# A nanobody against a DNA alkylation repair protein

The target is a DNA alkylation repair protein from Bacillota.

Target sequence: MDKYNKMRILFEQYSNSEKAREMSKYMRNMFKFYGIPTPIRKSLYKDFLKEEKQSKQVDWNFLNQCFQDEHREFQYLVYDYLIKLNKFLSYEDISKIENYIRNKQWWDTIDFFDQELEPLG

Starting nanobody, numbered sequentially rather than by an antibody scheme: QVQLQESGGGLVQAGGSLRLSCAASGSLSGVTLLTWYRQAPGKQREWVATMDKDGDKYYASSVEGRFTLSRDNAKNTVYLQMNSLKPEDTAVYYCNLVLGFEAYWGQGTQVTVSS

Here is the predicted structure of the unmutated complex.
Amino acid sequence: MDKYNKMRILFEQYSNSEKAREMSKYMRNMFKFYGIPTPIRKSLYKDFLKEEKQSKQVDWNFLNQCFQDEHREFQYLVYDYLIKLNKFLSYEDISKIENYIRNKQWWDTIDFFDQELEPLG
Amino acid sequence: QVQLQESGGGLVQAGGSLRLSCAASGSLSGVTLLTWYRQAPGKQREWVATMDKDGDKYYASSVEGRFTLSRDNAKNTVYLQMNSLKPEDTAVYYCNLVLGFEAYWGQGTQVTVSS
């Protein structure tokens, strides 16, 4: 089973329909959500992102699969992945990032997400 | 396969304390997430608290400051210390852990807080 489908099955186990409705309402019903609280979502893929960084290259096929998913939590994952692996982005990759920004109003969500409280260890 | 067994639930008066335990049948080494959920009658299961692999802890706003996660790796056990309990904390509390991409759930322990 590929990385995207493994992550999707894991996200589904942590779905909460009440939270999903609240999150969707907050975003003016423009997006579907699984309803996974941000600390849980980030924790679900923290080790995965560390492993991906060790490969020293961006897996664009995986990111495209995540971006095509209708649930907004995958858009957050695409952002977190690109931040985690930012040093492995090349100049030629800018157009791919611009395409993400233009689609699904990704930027509005990213600004909000960047201002979320990080867990303090 | 990992089996989880919750204990420590019971009846307590408002303002009281309980400590829930979640004993795992195997090592907690490699576990990605350790989570407590709760479910009150007629409601959906609600996230309560999570500890990740690095030991960072996260709490739902409704319990932050009152509930504390901890773990004992030698006993393969996770704890939820619940202080300043309120009637709205009444629920069945479930322990959950994630290992790789697999999630494991306990059967739950009842907590009842009387007013």

All structures and binding outcomes described here are computed predictions, not measurements.

## The CDR3 and CDR2 contacts

The first mutant swaps Ala103 to Val in the binder's CDR3, and it ranks about level with the starting design. Ala103 only grazes target Gln13, whereas the larger, branched valine packs against target Gln13 and Tyr14. The added contact brings no evident gain in this setting. The starting design therefore remains the parent, meaning the best design so far, from which each mutant is made and against which it is judged.

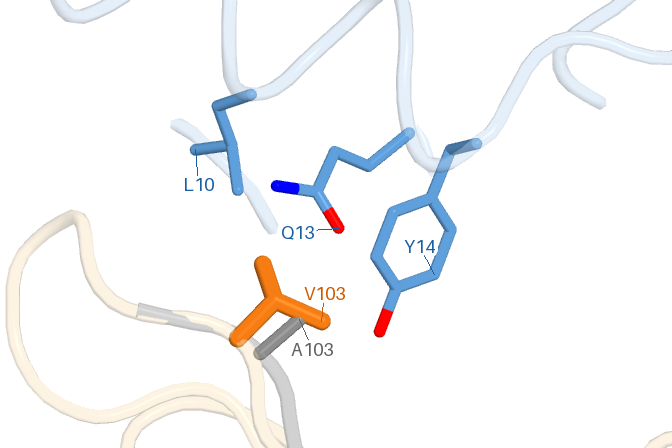
The binder's Ala103 to Val swap beside target Leu10, Gln13 and Tyr14, with the old side chain in gray, the new one in orange and target residues in blue. Dashes in these pictures mark polar contacts in a single prediction; the text follows the consensus of the predictions, so the two can differ.

Swapping Asp52 to Tyr and Tyr58 to Met, both in CDR2, is predicted to impair binding. In the parent, Asp52 forms a salt bridge with target Lys46, and Tyr58 rests against target Pro39. The mutant cannot be placed on the target with confidence, so its contacts are unknown. It gives up both a negative charge and an aromatic ring of the kind that stacks well on proline, and it adds bulk at position 52. Any of these could be responsible, and neither swap is kept.

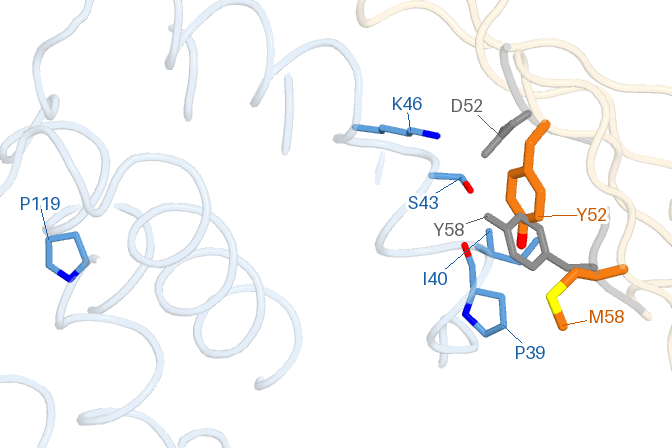
The binder's Asp52 to Tyr and Tyr58 to Met swaps, with target Pro39, Ile40, Ser43 and Lys46.

A mutant combining Thr35 to Lys in CDR1 with Asp56 to Arg in CDR2 ranks lower than the parent. Thr35 has no consistent contact with the target, while Asp56 pairs with target Lys46. No reliable model of the new complex emerges. Arginine may be repelled by the lysine that aspartate attracted, or a long, charged side chain may fit poorly at position 35, but the two effects cannot be separated. The parent stands.

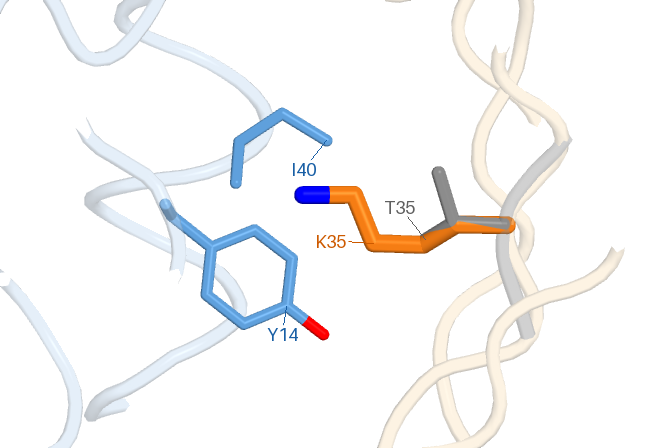
The binder's Thr35 to Lys swap near target Tyr14 and Ile40, with the mutant laid onto the parent's pose.

With Phe101 to Arg alone, in CDR3, the nanobody is predicted to bind worse. The parent's phenyl ring lies against target Lys6 and Met7, where the lysine's hydrocarbon stem and the methionine offer a nonpolar surface. The arginine mutant has no dependable pose, but a reasonable inference is that it loses this packing and brings a positive charge close to target Lys6. Phe101 is retained.

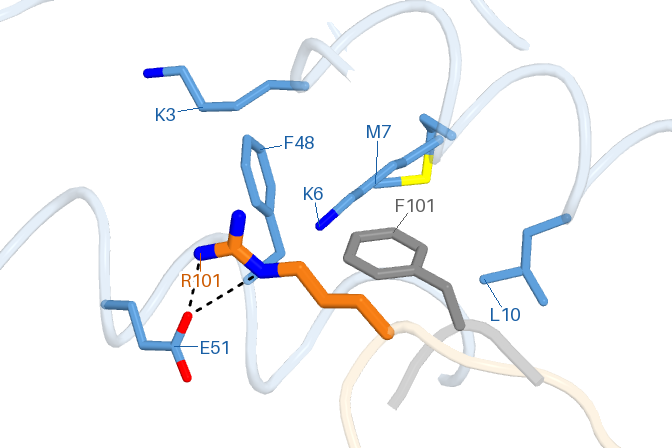
The binder's Phe101 to Arg swap among target Lys3, Lys6, Met7, Leu10, Phe48 and Glu51.

## Binder position 32 and the aromatic contacts

Thr32 to Ser, in CDR1, is predicted to improve binding. Threonine lightly brushes target Ser43 and Asp47, and serine keeps only the faint contact with Asp47, so the contacts do not explain the gain. Serine retains the hydroxyl but lacks threonine's methyl branch, which may let the loop settle more easily beside the target helix. This mutant becomes the parent.

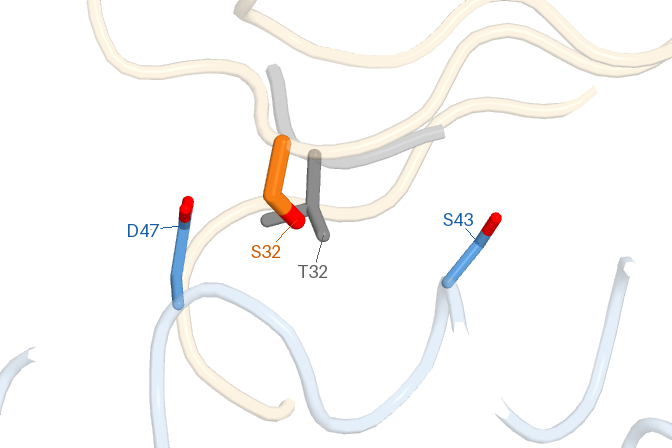
The binder's Thr32 to Ser swap beside target Ser43 and Asp47.

At the same position, Ser32 to Tyr ranks far lower than the new parent. Serine's glancing contact with target Asp47 gives way to a complex that cannot be modelled confidently. Because the swap is made alone, it shows that a position with little direct contact can still matter greatly. Together with the preference for serine over threonine, it suggests that there is little room here. Ser32 stays.

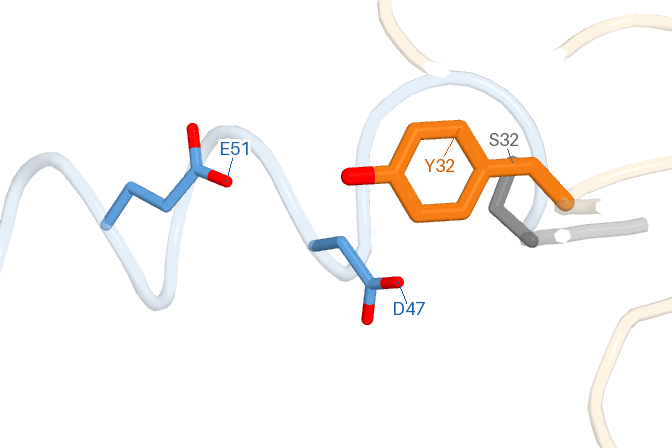
The binder's Ser32 to Tyr swap, with target Asp47 and Glu51.

The next mutant carries Tyr58 to Phe in CDR2 and Phe101 to His in CDR3, and it is predicted to bind worse. The parent's rings meet target Pro39 and target Lys6 and Met7, respectively, but the placement of their replacements is uncertain. Position 58 loses only a hydroxyl, while position 101 receives a smaller, more polar ring. A cost at 101 would agree with the arginine result, although the pairing prevents a firm assignment. Both swaps are dropped.

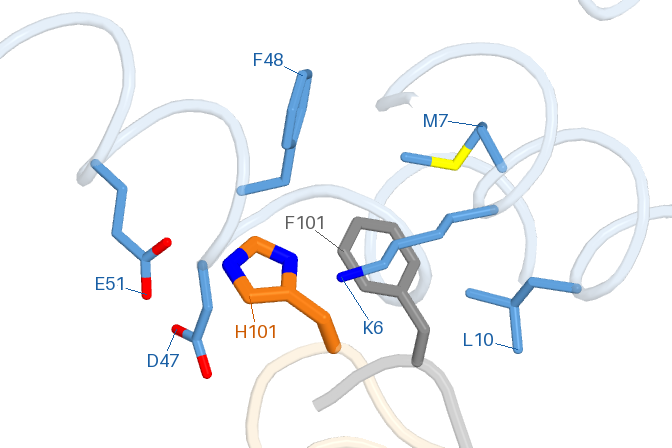
The binder's Phe101 to His swap among target Lys6, Met7, Leu10, Asp47, Phe48 and Glu51.

Ser32 to Asp together with Phe101 to Gln is predicted to impair binding severely. No trustworthy pose is found, so any explanation rests on the parent. There, Ser32 lies next to target Asp47, where another carboxylate could be repelled, and Phe101 covers target Lys6 and Met7, a role for which a polar amide seems poorly suited. Both swaps may contribute, and the parent is unchanged.

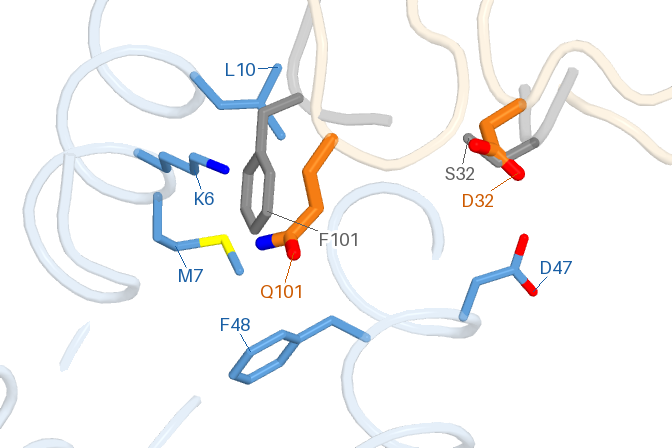
The binder's Phe101 to Gln and Ser32 to Asp swaps, with target Lys6, Met7, Leu10, Asp47 and Phe48.

## Target Lys46 and the nonpolar helix faces

Swapping Asp54 to Glu in CDR2 leaves predicted binding essentially unchanged. Aspartate forms a salt bridge with target Lys46, and glutamate does the same with a side chain one methylene longer. The flexible lysine can presumably accommodate either reach. With nothing gained, the parent keeps Asp54.

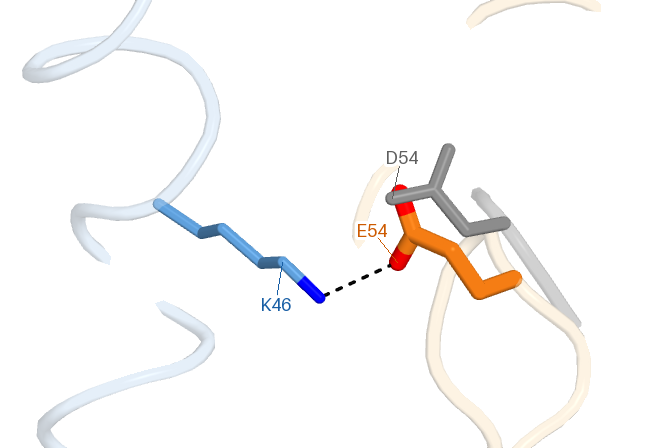
The binder's Asp54 to Glu swap beside target Lys46.

Leu33 to Pro in CDR1, paired with Ala103 to Leu in CDR3, ranks lower. In the parent, Leu33 sits against target Ser43 and Leu44, and Ala103 just reaches target Leu10, Gln13 and Tyr14. The mutant's binding geometry is unresolved. Proline shortens the side chain at 33, removes a backbone NH and restricts the loop, while leucine may be too large at 103. Either could account for the result, and neither is carried forward.

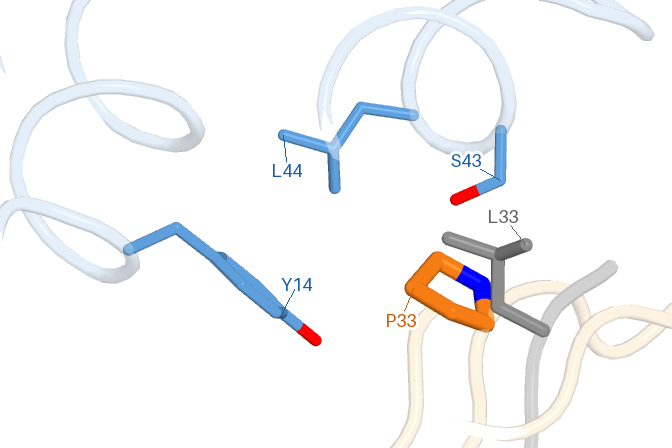
The binder's Leu33 to Pro swap, with target Tyr14, Ser43 and Leu44.

When Thr35 to Lys is combined with Phe101 to Leu, the mutant is predicted to bind far worse. In this parent, Thr35 makes marginal contact with target Tyr14 and Ile40, and Phe101 still packs against target Lys6 and Met7. The mutant cannot be positioned reliably. Lysine could push a charge into largely nonpolar surroundings, and leucine, though hydrophobic, lacks the broad face of a ring. Both mutants containing Lys35 rank lower, but neither tests it alone. The parent is retained.

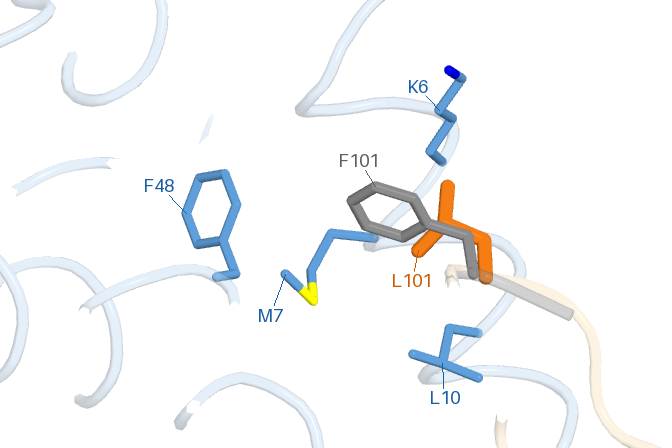
The binder's Phe101 to Leu swap near target Lys6, Met7, Leu10 and Phe48, with the mutant laid onto the parent's pose.

A mutant with Leu33 to Val and Ala103 to Pro ranks about the same as the parent. The shorter valine keeps leucine's contact with target Ser43 but no longer reaches target Leu44. Proline, meanwhile, packs against target Gln13 and Tyr14, which alanine only skims. A loss in CDR1 may offset a gain in CDR3, or both swaps may be nearly neutral. Neither is adopted.

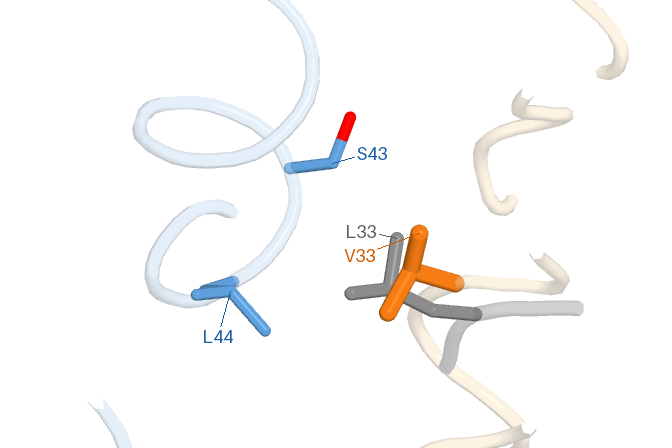
The binder's Leu33 to Val swap beside target Ser43 and Leu44.

## Around target Tyr14, Ile40 and Asp47

Asp52 to Leu in CDR2 and Val98 to Ala in CDR3 are together predicted to improve binding. Position 52 trades its salt bridge with target Lys46 for nonpolar packing against target Pro39 and Ile40. Val98 packs against target Leu10 and Tyr14, whereas Ala98 leaves Leu10, stays against Tyr14 and adds a hydrogen bond to it through the binder backbone.

Contacts also shift elsewhere. The backbone of binder Ser32 gains a hydrogen bond to target Ser43, binder Leu33 exchanges target Ser43 for Ile40, and binder Ala103 now packs against target Tyr14. In the binder framework, Tyr37 loses its packing with target Tyr14, as does Trp47 with target Ile40. This pattern suggests that the nanobody reseats itself, perhaps because alanine allows a closer approach while leucine covers nonpolar surface. Neither swap can be credited alone, and both enter the new parent.

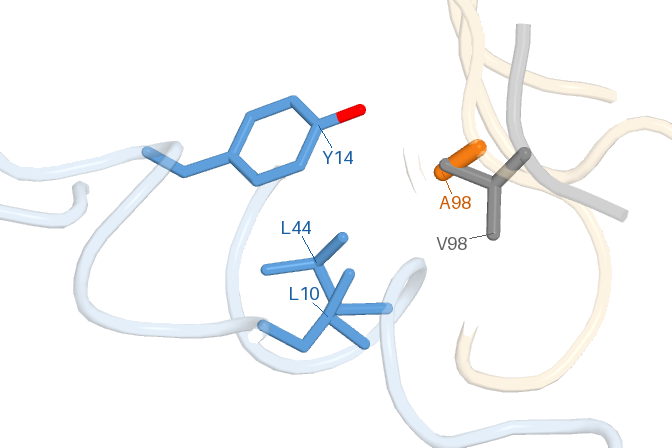
The binder's Val98 to Ala swap, with target Leu10, Tyr14 and Leu44.

On this background, Leu33 to Met in CDR1 ranks lower. Both side chains pack against target Tyr14, Ile40 and Leu44, although in the mutant target Ile40 regains contact with binder Trp47 and loses it with binder Leu52. These contacts give no clear explanation. The longer, more flexible methionine may cost more to hold in place, or it may disturb the neighbouring packing. Leu33 remains.

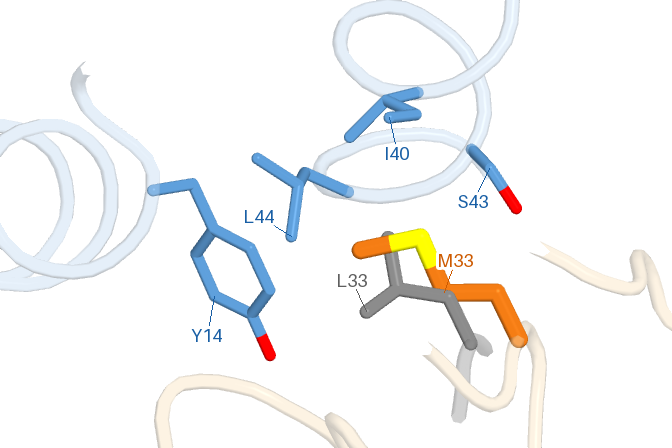
The binder's Leu33 to Met swap among target Tyr14, Ile40, Ser43 and Leu44.

Ala103 to Val, now made in the current parent, gives a mutant that is predicted to bind better. Alanine already packs against target Gln13 and Tyr14, and valine meets the same residues with more nonpolar surface. Elsewhere, binder Leu52 gains contact with target Ser43, binder Leu33 loses target Ile40, and binder Trp105 loses a hydrogen bond to target Gln13. The same swap is neutral in the starting design, so its value appears to depend on the intervening swaps, which may position CDR3 to use the extra bulk. Val103 joins the parent.

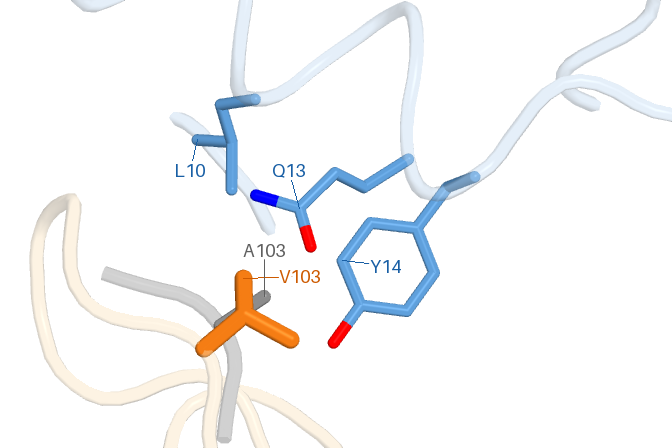
The binder's Ala103 to Val swap beside target Leu10, Gln13 and Tyr14.

Swapping Gly30 to Arg in CDR1 and Lys53 to Arg in CDR2 yields a mutant that ranks higher. Position 30 only grazes target Asp47 before and after, and Arg53 preserves the salt bridge that lysine makes with that residue. Binder Ser32 gains a hydrogen bond to the backbone of target Ser43, binder Leu33 recovers target Ile40, and the backbone hydrogen bond from binder Ala98 to target Tyr14 appears again. Arginine's guanidinium group may engage the carboxylate better, and added positive charge nearby may help, but the swaps are not tested separately. Both are kept.

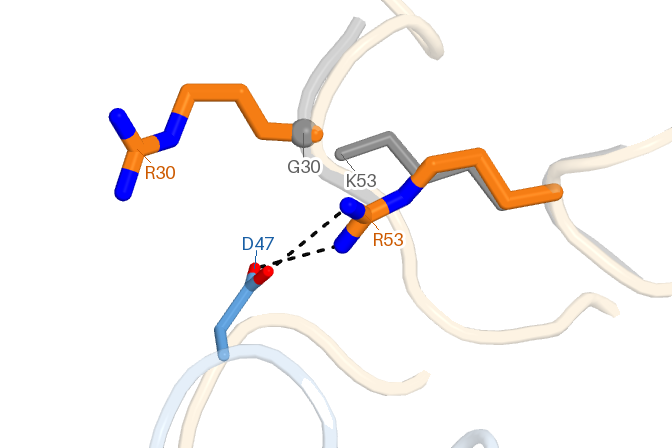
The binder's Lys53 to Arg and Gly30 to Arg swaps, with target Asp47.

## The interface as a whole

This last mutant is the best design overall. It carries Gly30 to Arg, Thr32 to Ser, Asp52 to Leu, Lys53 to Arg, Val98 to Ala and Ala103 to Val. It ranks far higher than the starting nanobody, and its interface is predicted with confidence.

Final sequence: QVQLQESGGGLVQAGGSLRLSCAASGSLSRVSLLTWYRQAPGKQREWVATMLRDGDKYYASSVEGRFTLSRDNAKNTVYLQMNSLKPEDTAVYYCNLALGFEVYWGQGTQVTVSS

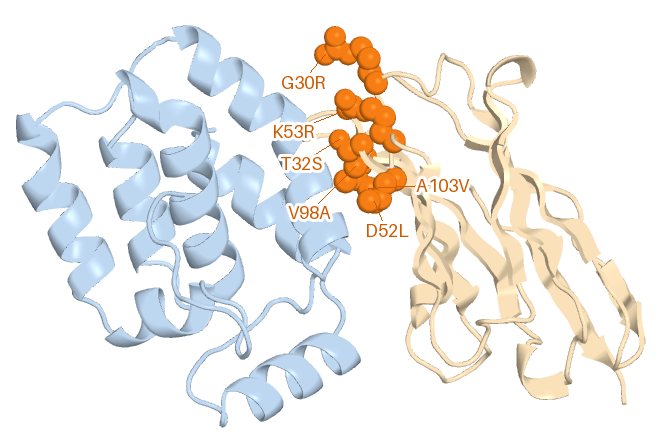
The whole final complex, with the target in pale blue, the binder in pale orange and the side chains that differ from the start as orange spheres.

The predictions favor a binder that fits closely around target Tyr14 and covers the nearby nonpolar helix faces. Binder Leu33 spans target Tyr14, Ile40 and Leu44, and is preferred to methionine. Binder Asn96 and Ala98 both pack against and hydrogen bond to target Tyr14, while Val103 covers target Gln13 and Tyr14, a benefit seen only in the later background. Binder Leu52, favored jointly with the small Ala98, lies across target Pro39, Ile40 and Ser43, supported by binder Tyr58 on the proline and Thr50 on the isoleucine. At binder position 101, phenylalanine meets target Lys6, Met7 and Phe48, and every mutant that replaces it ranks lower, though only arginine is tested alone.

Among polar contacts, the predictions favor a small serine at binder position 32, hydrogen bonded to target Ser43, and positive charge facing target Asp47, with binder Arg53 forming the salt bridge. Salt bridges to target Lys46 seem less important, since they do not feature in the final interface. The clearest things to avoid are bulk at binder position 32 and arginine in place of Phe101. On the weaker evidence of paired swaps, the predictions also disfavor aspartate at 32, proline at 33, lysine at 35 and a charge reversal at 56.